Interviewer: The target is carbamoyl-phosphate synthase (glutamine-hydrolyzing): MHVIVLDFGVKLNIIRRLSTYGCNITIVPAVSSYDFIMSKSPDGILLSNGPGDPALINFAQVLILQLMNSNVPIFGICLGHQLMCLSLGGKTRKLKFGHRGLNHPSGLYNQVYMTSQNHGFVVSSNTLPQNLVDVTYLNLNDNTIAGMVHNSRPCFSVQYHPEASPGPHDSEYLFAHFINVMLSCKVS

The starting minibinder is: SEMERNMKAANTRAARIAVYVLGRKFGKQLRQLGREEDGYDLYNMVLKALRRPDPIFAAKLYRLVTRSYESGMEAEEFLRRFRRFLRENQ

Structure prediction before any mutation:
Amino acid sequence: MHVIVLDFGVKLNIIRRLSTYGCNITIVPAVSSYDFIMSKSPDGILLSNGPGDPALINFAQVLILQLMNSNVPIFGICLGHQLMCLSLGGKTRKLKFGHRGLNHPSGLYNQVYMTSQNHGFVVSSNTLPQNLVDVTYLNLNDNTIAGMVHNSRPCFSVQYHPEASPGPHDSEYLFAHFINVMLSCKVS
Amino acid sequence: SEMERNMKAANTRAARIAVYVLGRKFGKQLRQLGREEDGYDLYNMVLKALRRPDPIFAAKLYRLVTRSYESGMEAEEFLRRFRRFLRENQ
Repeated sequence: MHVIVLDFGVKLNIIRRLSTYGCNITIVPAVSSYDFIMSKSPDGILLSNGPGDPALINFAQVLILQLMNSNVPIFGICLGHQLMCLSLGGKTRKLKFGHRGLNHPSGLYNQVYMTSQNHGFVVSSNTLPQNLVDVTYLNLNDNTIAGMVHNSRPCFSVQYHPEASPGPHDSEYLFAHFINVMLSCKVS
Repeated sequence: SEMERNMKAANTRAARIAVYVLGRKFGKQLRQLGREEDGYDLYNMVLKALRRPDPIFAAKLYRLVTRSYESGMEAEEFLRRFRRFLRENQ
């Protein structure tokens, strides 16, 4: 699998997790053009974590919407999640204290996972277009959005850091899922 | 022939994404009914089925999933039919 990583400040552990699954990884600047990215014939695209207010990164929102429309699988992590949601018409807000620590319960529909979180912004719950996006995870302490999936594109994201989770099971769940989506969507 | 056209149609990225999306929607419906394990199992079985390299199987898979969803089939009935489909198309 060839994965293009859009680098908004990517953590090395994200690269290590993809490499563990045998991905061929090309890291590109977040300012890369749609045509440049697609010229690499990616099997999947990862939108990395990064610092700052996602609402100020307007060029990325346009690019990400174009990438979603290409039907190439996309996995967004932390900042990448926020940018995917903004590109679809969502809004973000700043948290008073942020979500920080290794023990944030997140889940939906009777599933609970302890997640590693380190962010000061969240997607506002009532701003995601329900005709385009399903919420997959909430932070169970305050019901903020912790994950989403696109209704018609192979695109999904999480607000938390699956690469920082202590067990192989937690990291295998989401990264393995991204691998499986890429394999399922690839034309033989 | 019709079979050859159906196989070509089922082996496009758009067709594979349609199967993926509809399989996920059926799985979500099961989870919303409180059948969480069955919902995840169904979704994972659809992903695994999409990875099979057989073009005839791909055409049958596409037809089953899309027609079931378009007809408004209940997710519990779809799960039973999908499991039968997998057994019959080993």

Designer: Every structure and binding outcome here is computed, not measured.

Interviewer: In the binder's third helix, Arg51 hydrogen-bonds to target Asn180 and rests against Leu183. Might the Arg51Gln mutant be expected to bind more poorly?

Designer: No; it is predicted to bind better and becomes the reference, the design to beat. Glutamine keeps those contacts and adds a hydrogen bond to target Ser184. Its shorter, neutral side chain seems well matched to this helix's polar groups.

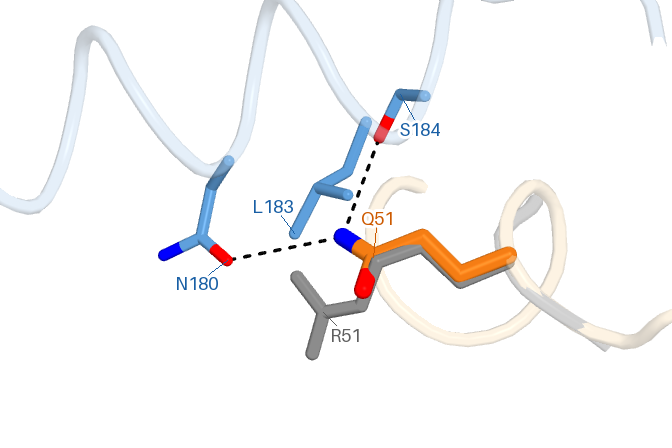
Arg51Gln, with the old side chain in gray, the new in orange, and target Asn180, Leu183 and Ser184 in blue. In every panel, a dashed line is a polar contact in that particular model; the text follows the consensus of the predictions, so the two can differ.

Interviewer: Ile17, in the binder's second helix, lies against target Asn71 and Pro154. How does Ile17Ala look for binding?

Designer: Promising: predicted binding improves, and the mutation is kept. Alanine touches the same residues, while binder Arg13, Val21 and Lys25 gain contacts with target Val72, Arg153 and Asn151, respectively. Binder Gln51 loses its hydrogen bond to target Asn180. A smaller side chain may let the helix settle against the target's loops.

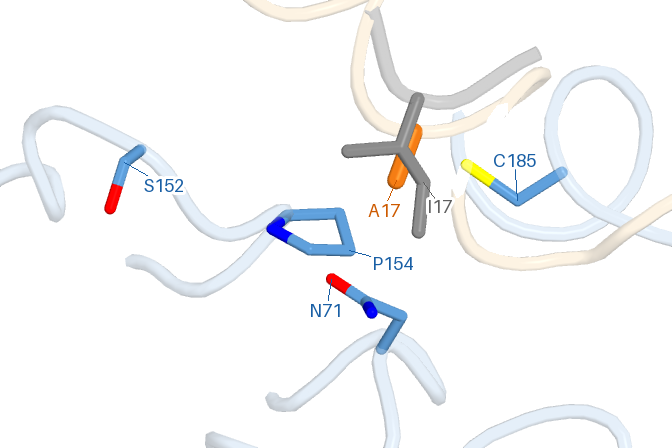
Ile17Ala beside target Asn71, Ser152, Pro154 and Cys185.

Interviewer: Binder Arg13, in the same helix, hydrogen-bonds to the target's Pro42 backbone, forms a salt bridge with its Asp43 and touches its Asn71, Val72 and Val187. Tell me plainly whether Arg13Leu helps or harms binding.

Designer: It harms predicted binding badly, leaving no reliable placement for the binder. Leucine lacks arginine's reach, charge and hydrogen-bonding groups, any of which could matter here.

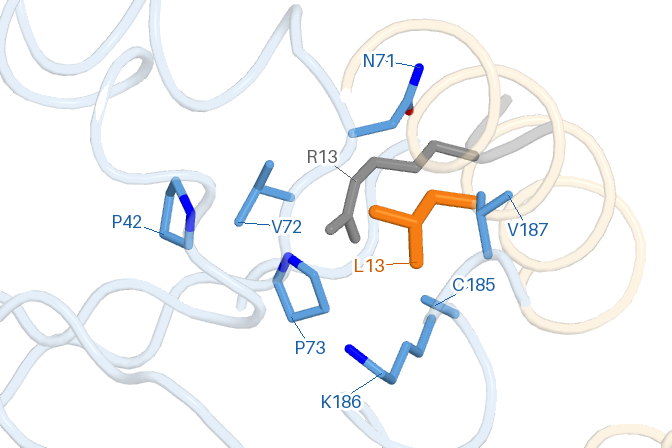
Arg13Leu overlaid on the reference pose, near target Pro42, Asn71, Val72 and Val187.

Interviewer: Leu50, in the binder's third helix, sits against target Ser184. Were the binder to carry Leu50Arg, how would it fare?

Designer: Likely far worse than the reference, with no convincing bound arrangement predicted. A long, charged side chain may be hard to accommodate where leucine fits against the target helix.

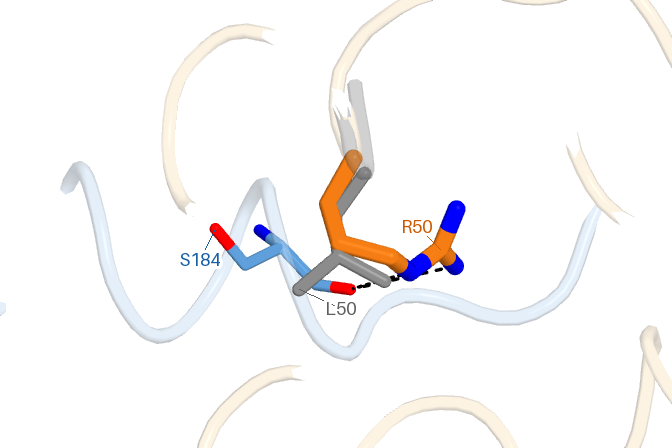
Leu50Arg beside target Ser184.

Interviewer: Binder Gln51 now touches target Leu183 and hydrogen-bonds to Ser184. Might Gln51Ile be expected to weaken binding?

Designer: Yes, much poorer binding is expected, and the binder's position becomes uncertain. Arginine and glutamine both offer side-chain hydrogen bonds and isoleucine cannot, so this position appears to need a polar tip.

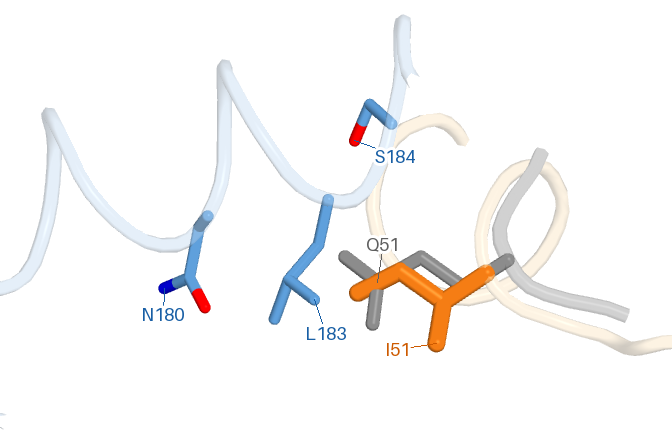
Gln51Ile with target Asn180, Leu183 and Ser184.

Interviewer: Glu36, in the binder's third helix, only grazes target Gln111. How does Glu36Lys look?

Designer: Unremarkable, with predicted binding about unchanged, so the reference keeps glutamate. Lysine just brushes target Tyr109. Neither side chain engages much, which probably explains why reversing the charge matters so little.

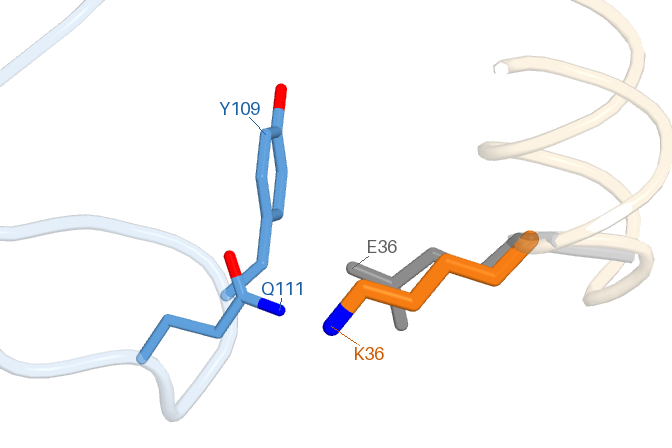
Glu36Lys near target Tyr109 and Gln111.

Interviewer: Val21, in the binder's second helix, nestles against target Ser152 and Arg153. Does Val21Gln help or harm?

Designer: It harms, severely, according to the prediction, which finds no dependable pose. Valine is compact and nonpolar, and the longer glutamine may not fit against this loop.

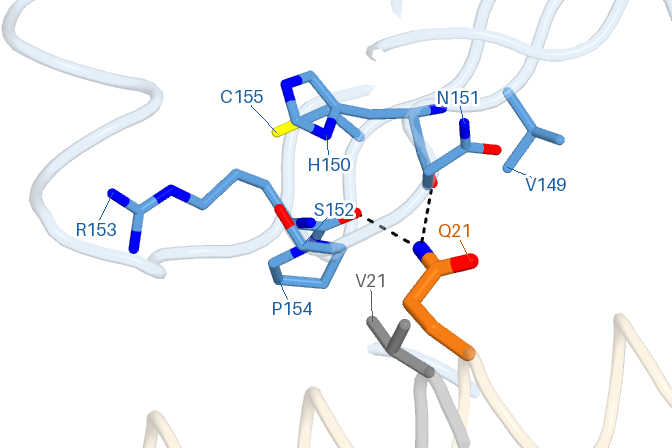
Val21Gln with the target stretch from Val149 to Cys155.

Interviewer: A turn along, binder Arg24 forms a salt bridge with target Asp134, touches Val149 and hydrogen-bonds to the target backbone at His150 and Asn151. How would an Arg24Leu mutant fare?

Designer: Likely far worse than the reference. In the model, leucine merely skims target Leu108 and Val149. Binder Arg16 also loses contact with target Val187, and binder Tyr40 its hydrogen bond to target Gln111. Removing arginine's polar anchoring seems to loosen the wider interface.

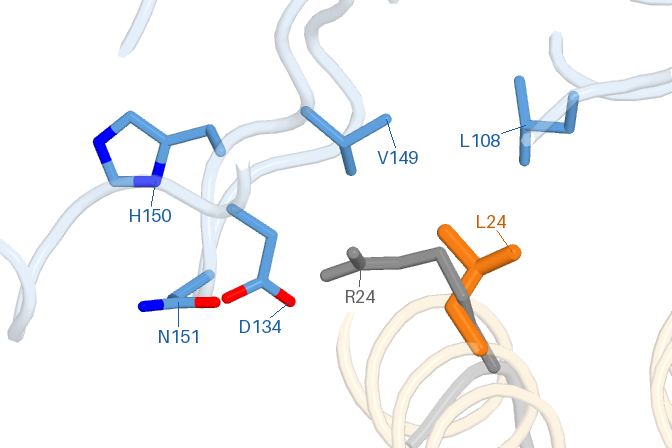
Arg24Leu among target Leu108, Asp134, Val149, His150 and Asn151.

Interviewer: Tyr20, also in the binder's second helix, leans on target Pro154 and Val181. Might the Tyr20Val mutant bind more poorly?

Designer: No; it is predicted to bind far better and becomes the reference. Valine makes only glancing contact with target Val181, Ser184 and Cys185. Binder Gln51 regains its hydrogen bond to target Asn180, while binder Tyr43 loses its own to target His177. These contacts don't explain so large a gain, though removing the ring may relieve crowding.

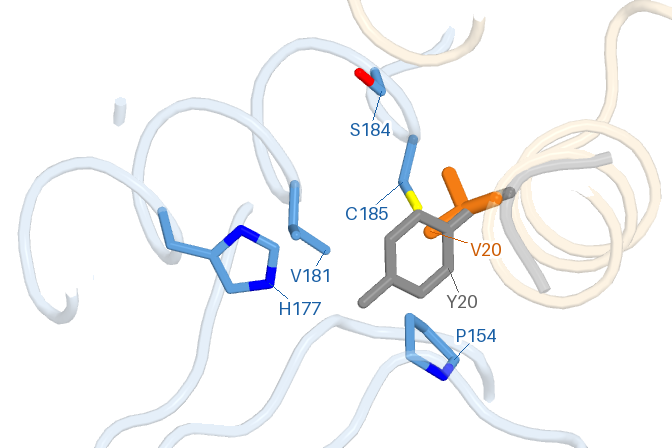
Tyr20Val with target Pro154, His177, Val181, Ser184 and Cys185.

Interviewer: In that helix, binder Arg16 hydrogen-bonds to the target backbone at Ser184 and Lys186 and lies along Cys185 through Val187. How does Arg16Met look?

Designer: Poor; predicted binding deteriorates sharply, and no trustworthy complex emerges. Methionine is long and flexible but cannot donate side-chain hydrogen bonds, which are probably what holds the end of this target helix.

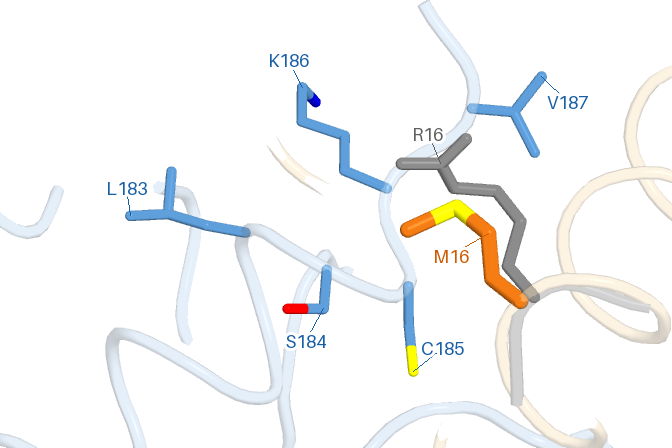
Arg16Met overlaid on the reference pose, beside target Leu183 through Val187.

Interviewer: Nearby, binder Ala14 scarcely reaches target Asn71. Tell me plainly whether Ala14Tyr helps or harms.

Designer: It harms. Modelled binding is much worse, and the binder cannot be placed with confidence. Alanine's light contact need not mean spare room, and a bulky ring may collide with the target loop.

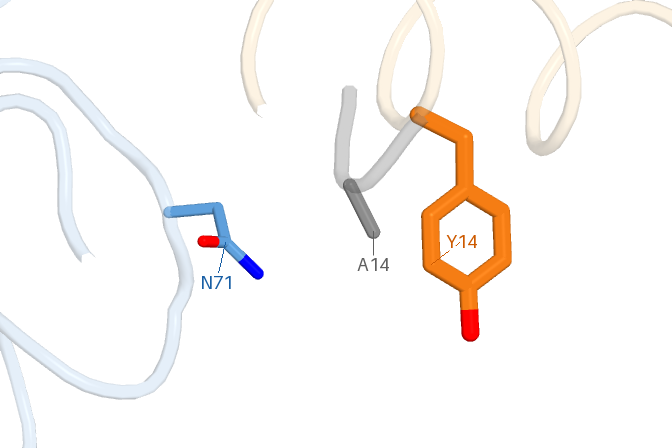
Ala14Tyr overlaid on the reference pose, next to target Asn71.

Interviewer: Binder Ala17 still sits against target Asn71 and Pro154. Were the binder to carry Ala17Lys, how would it fare?

Designer: Likely far worse than the reference, with no settled pose predicted. Since alanine also outperforms isoleucine, the site seems to favor a small residue. Lysine adds both length and a charge that may be costly to bury.

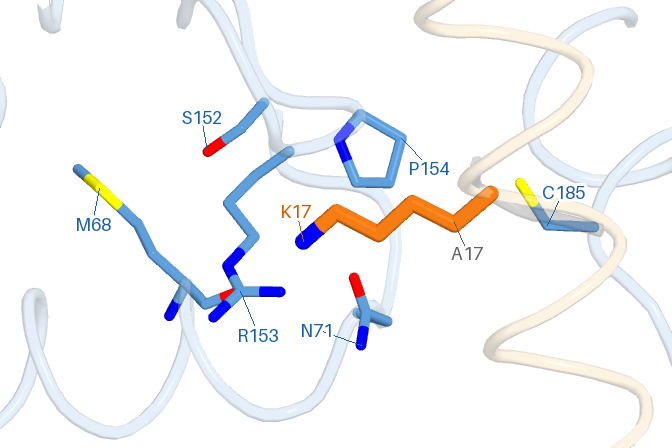
Ala17Lys overlaid on the reference pose, with target residues including Asn71, Pro154 and Cys185.

Interviewer: Back at binder Val21, which contacts target Ser152 and Arg153, might Val21Leu be expected to weaken binding?

Designer: Yes, far poorer binding is expected. The binder shifts, and leucine finds no lasting contact. Binder Arg24 loses its salt bridge to target Asp134, and binder Lys25 its hold on target Asn151. With glutamine also faring badly, size and shape look more important here than hydrophobicity alone.

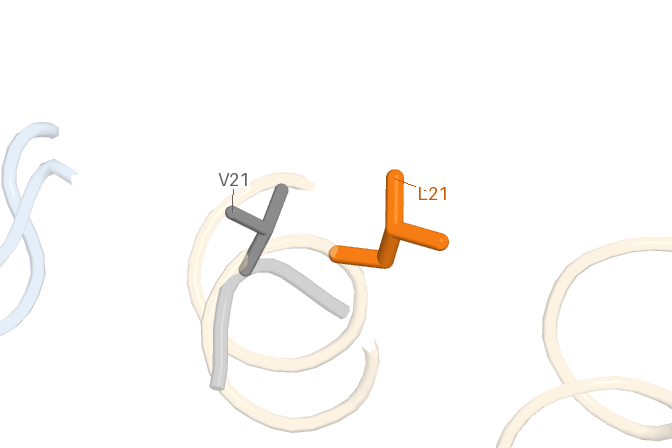
Val21Leu, with the reference binder overlaid on the mutant's pose and no target residue near enough to draw.

Interviewer: Lys28, in the binder's second helix, makes a salt bridge with target Asp134. How does Lys28Leu look?

Designer: Poor; computed binding deteriorates, though less drastically. Leucine rests on target Tyr109, which binder Gln32 now also touches and hydrogen-bonds to, while binder Arg16 loses its packing against target Lys186. The new contacts apparently don't make up for the lost charge pairing.

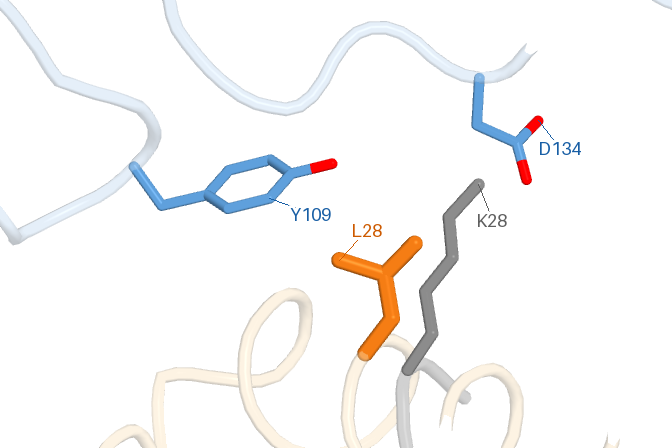
Lys28Leu with target Tyr109 and Asp134.

Interviewer: In the current reference, binder Arg13 lies against target Asn71 and Val72. Does Arg13Ser help or harm?

Designer: It greatly harms predicted binding and leaves the pose unresolved. Neither small, polar serine nor nonpolar leucine substitutes for arginine, suggesting that its length, perhaps with its charge, is what suits these loops.

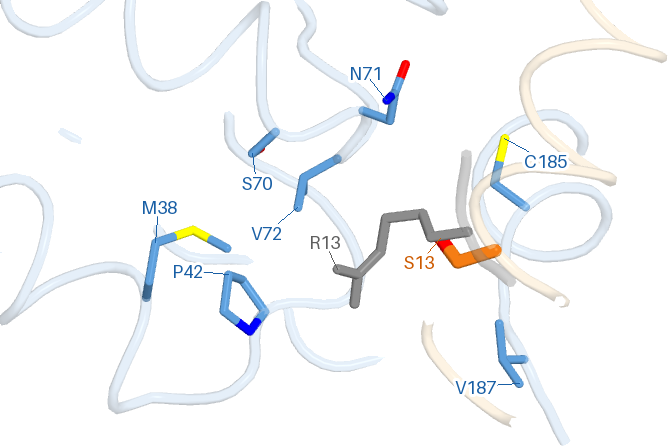
Arg13Ser overlaid on the reference pose, with target residues including Pro42, Asn71, Val72 and Val187.

Interviewer: Which design comes out best overall?

Designer: The one carrying Arg51Gln, Ile17Ala and Tyr20Val, predicted to bind far better than the start, with a confidently modelled interface: SEMERNMKAANTRAARAAVVVLGRKFGKQLRQLGREEDGYDLYNMVLKALQRPDPIFAAKLYRLVTRSYESGMEAEEFLRRFRRFLRENQ

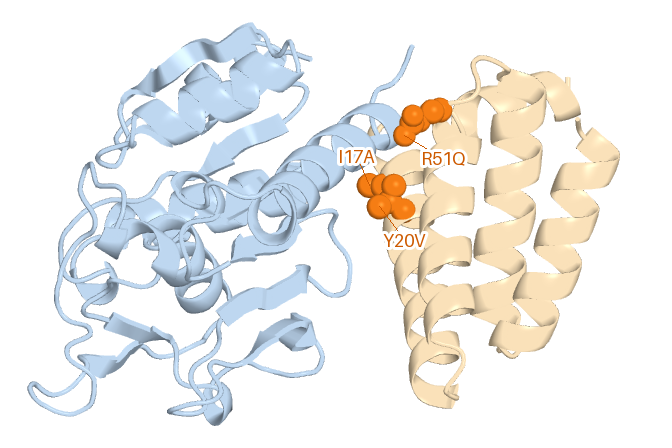
The final complex, with the target in pale blue, the binder in pale orange, and the side chains from Ile17Ala, Tyr20Val and Arg51Gln as orange spheres.

Interviewer: What does this target want from a binder?

Designer: The predictions favor a second helix with long, basic side chains surrounding compact ones. Binder Arg13 lies along target Asn71 and Val72, binder Arg16 bonds to the target backbone at Ser184 and Lys186, and binder Arg24 and Lys28 pair with target Asp134. Binder Lys25 engages target Asn151, though no mutant tests it. Among these, the binder does best with alanine at 14 and 17 and valine at 20 and 21, probably because they allow a close approach.

On the binder's third helix, the predictions favor leucine at 50 against target Ser184 and glutamine at 51, hydrogen-bonded to target Asn180 and Ser184. Binder position 36 tolerates either charge. They argue against replacing the basic anchors or Gln51 with nonpolar residues, shortening Arg13, putting arginine at 50, or adding bulk at 14, 17, 20 or 21.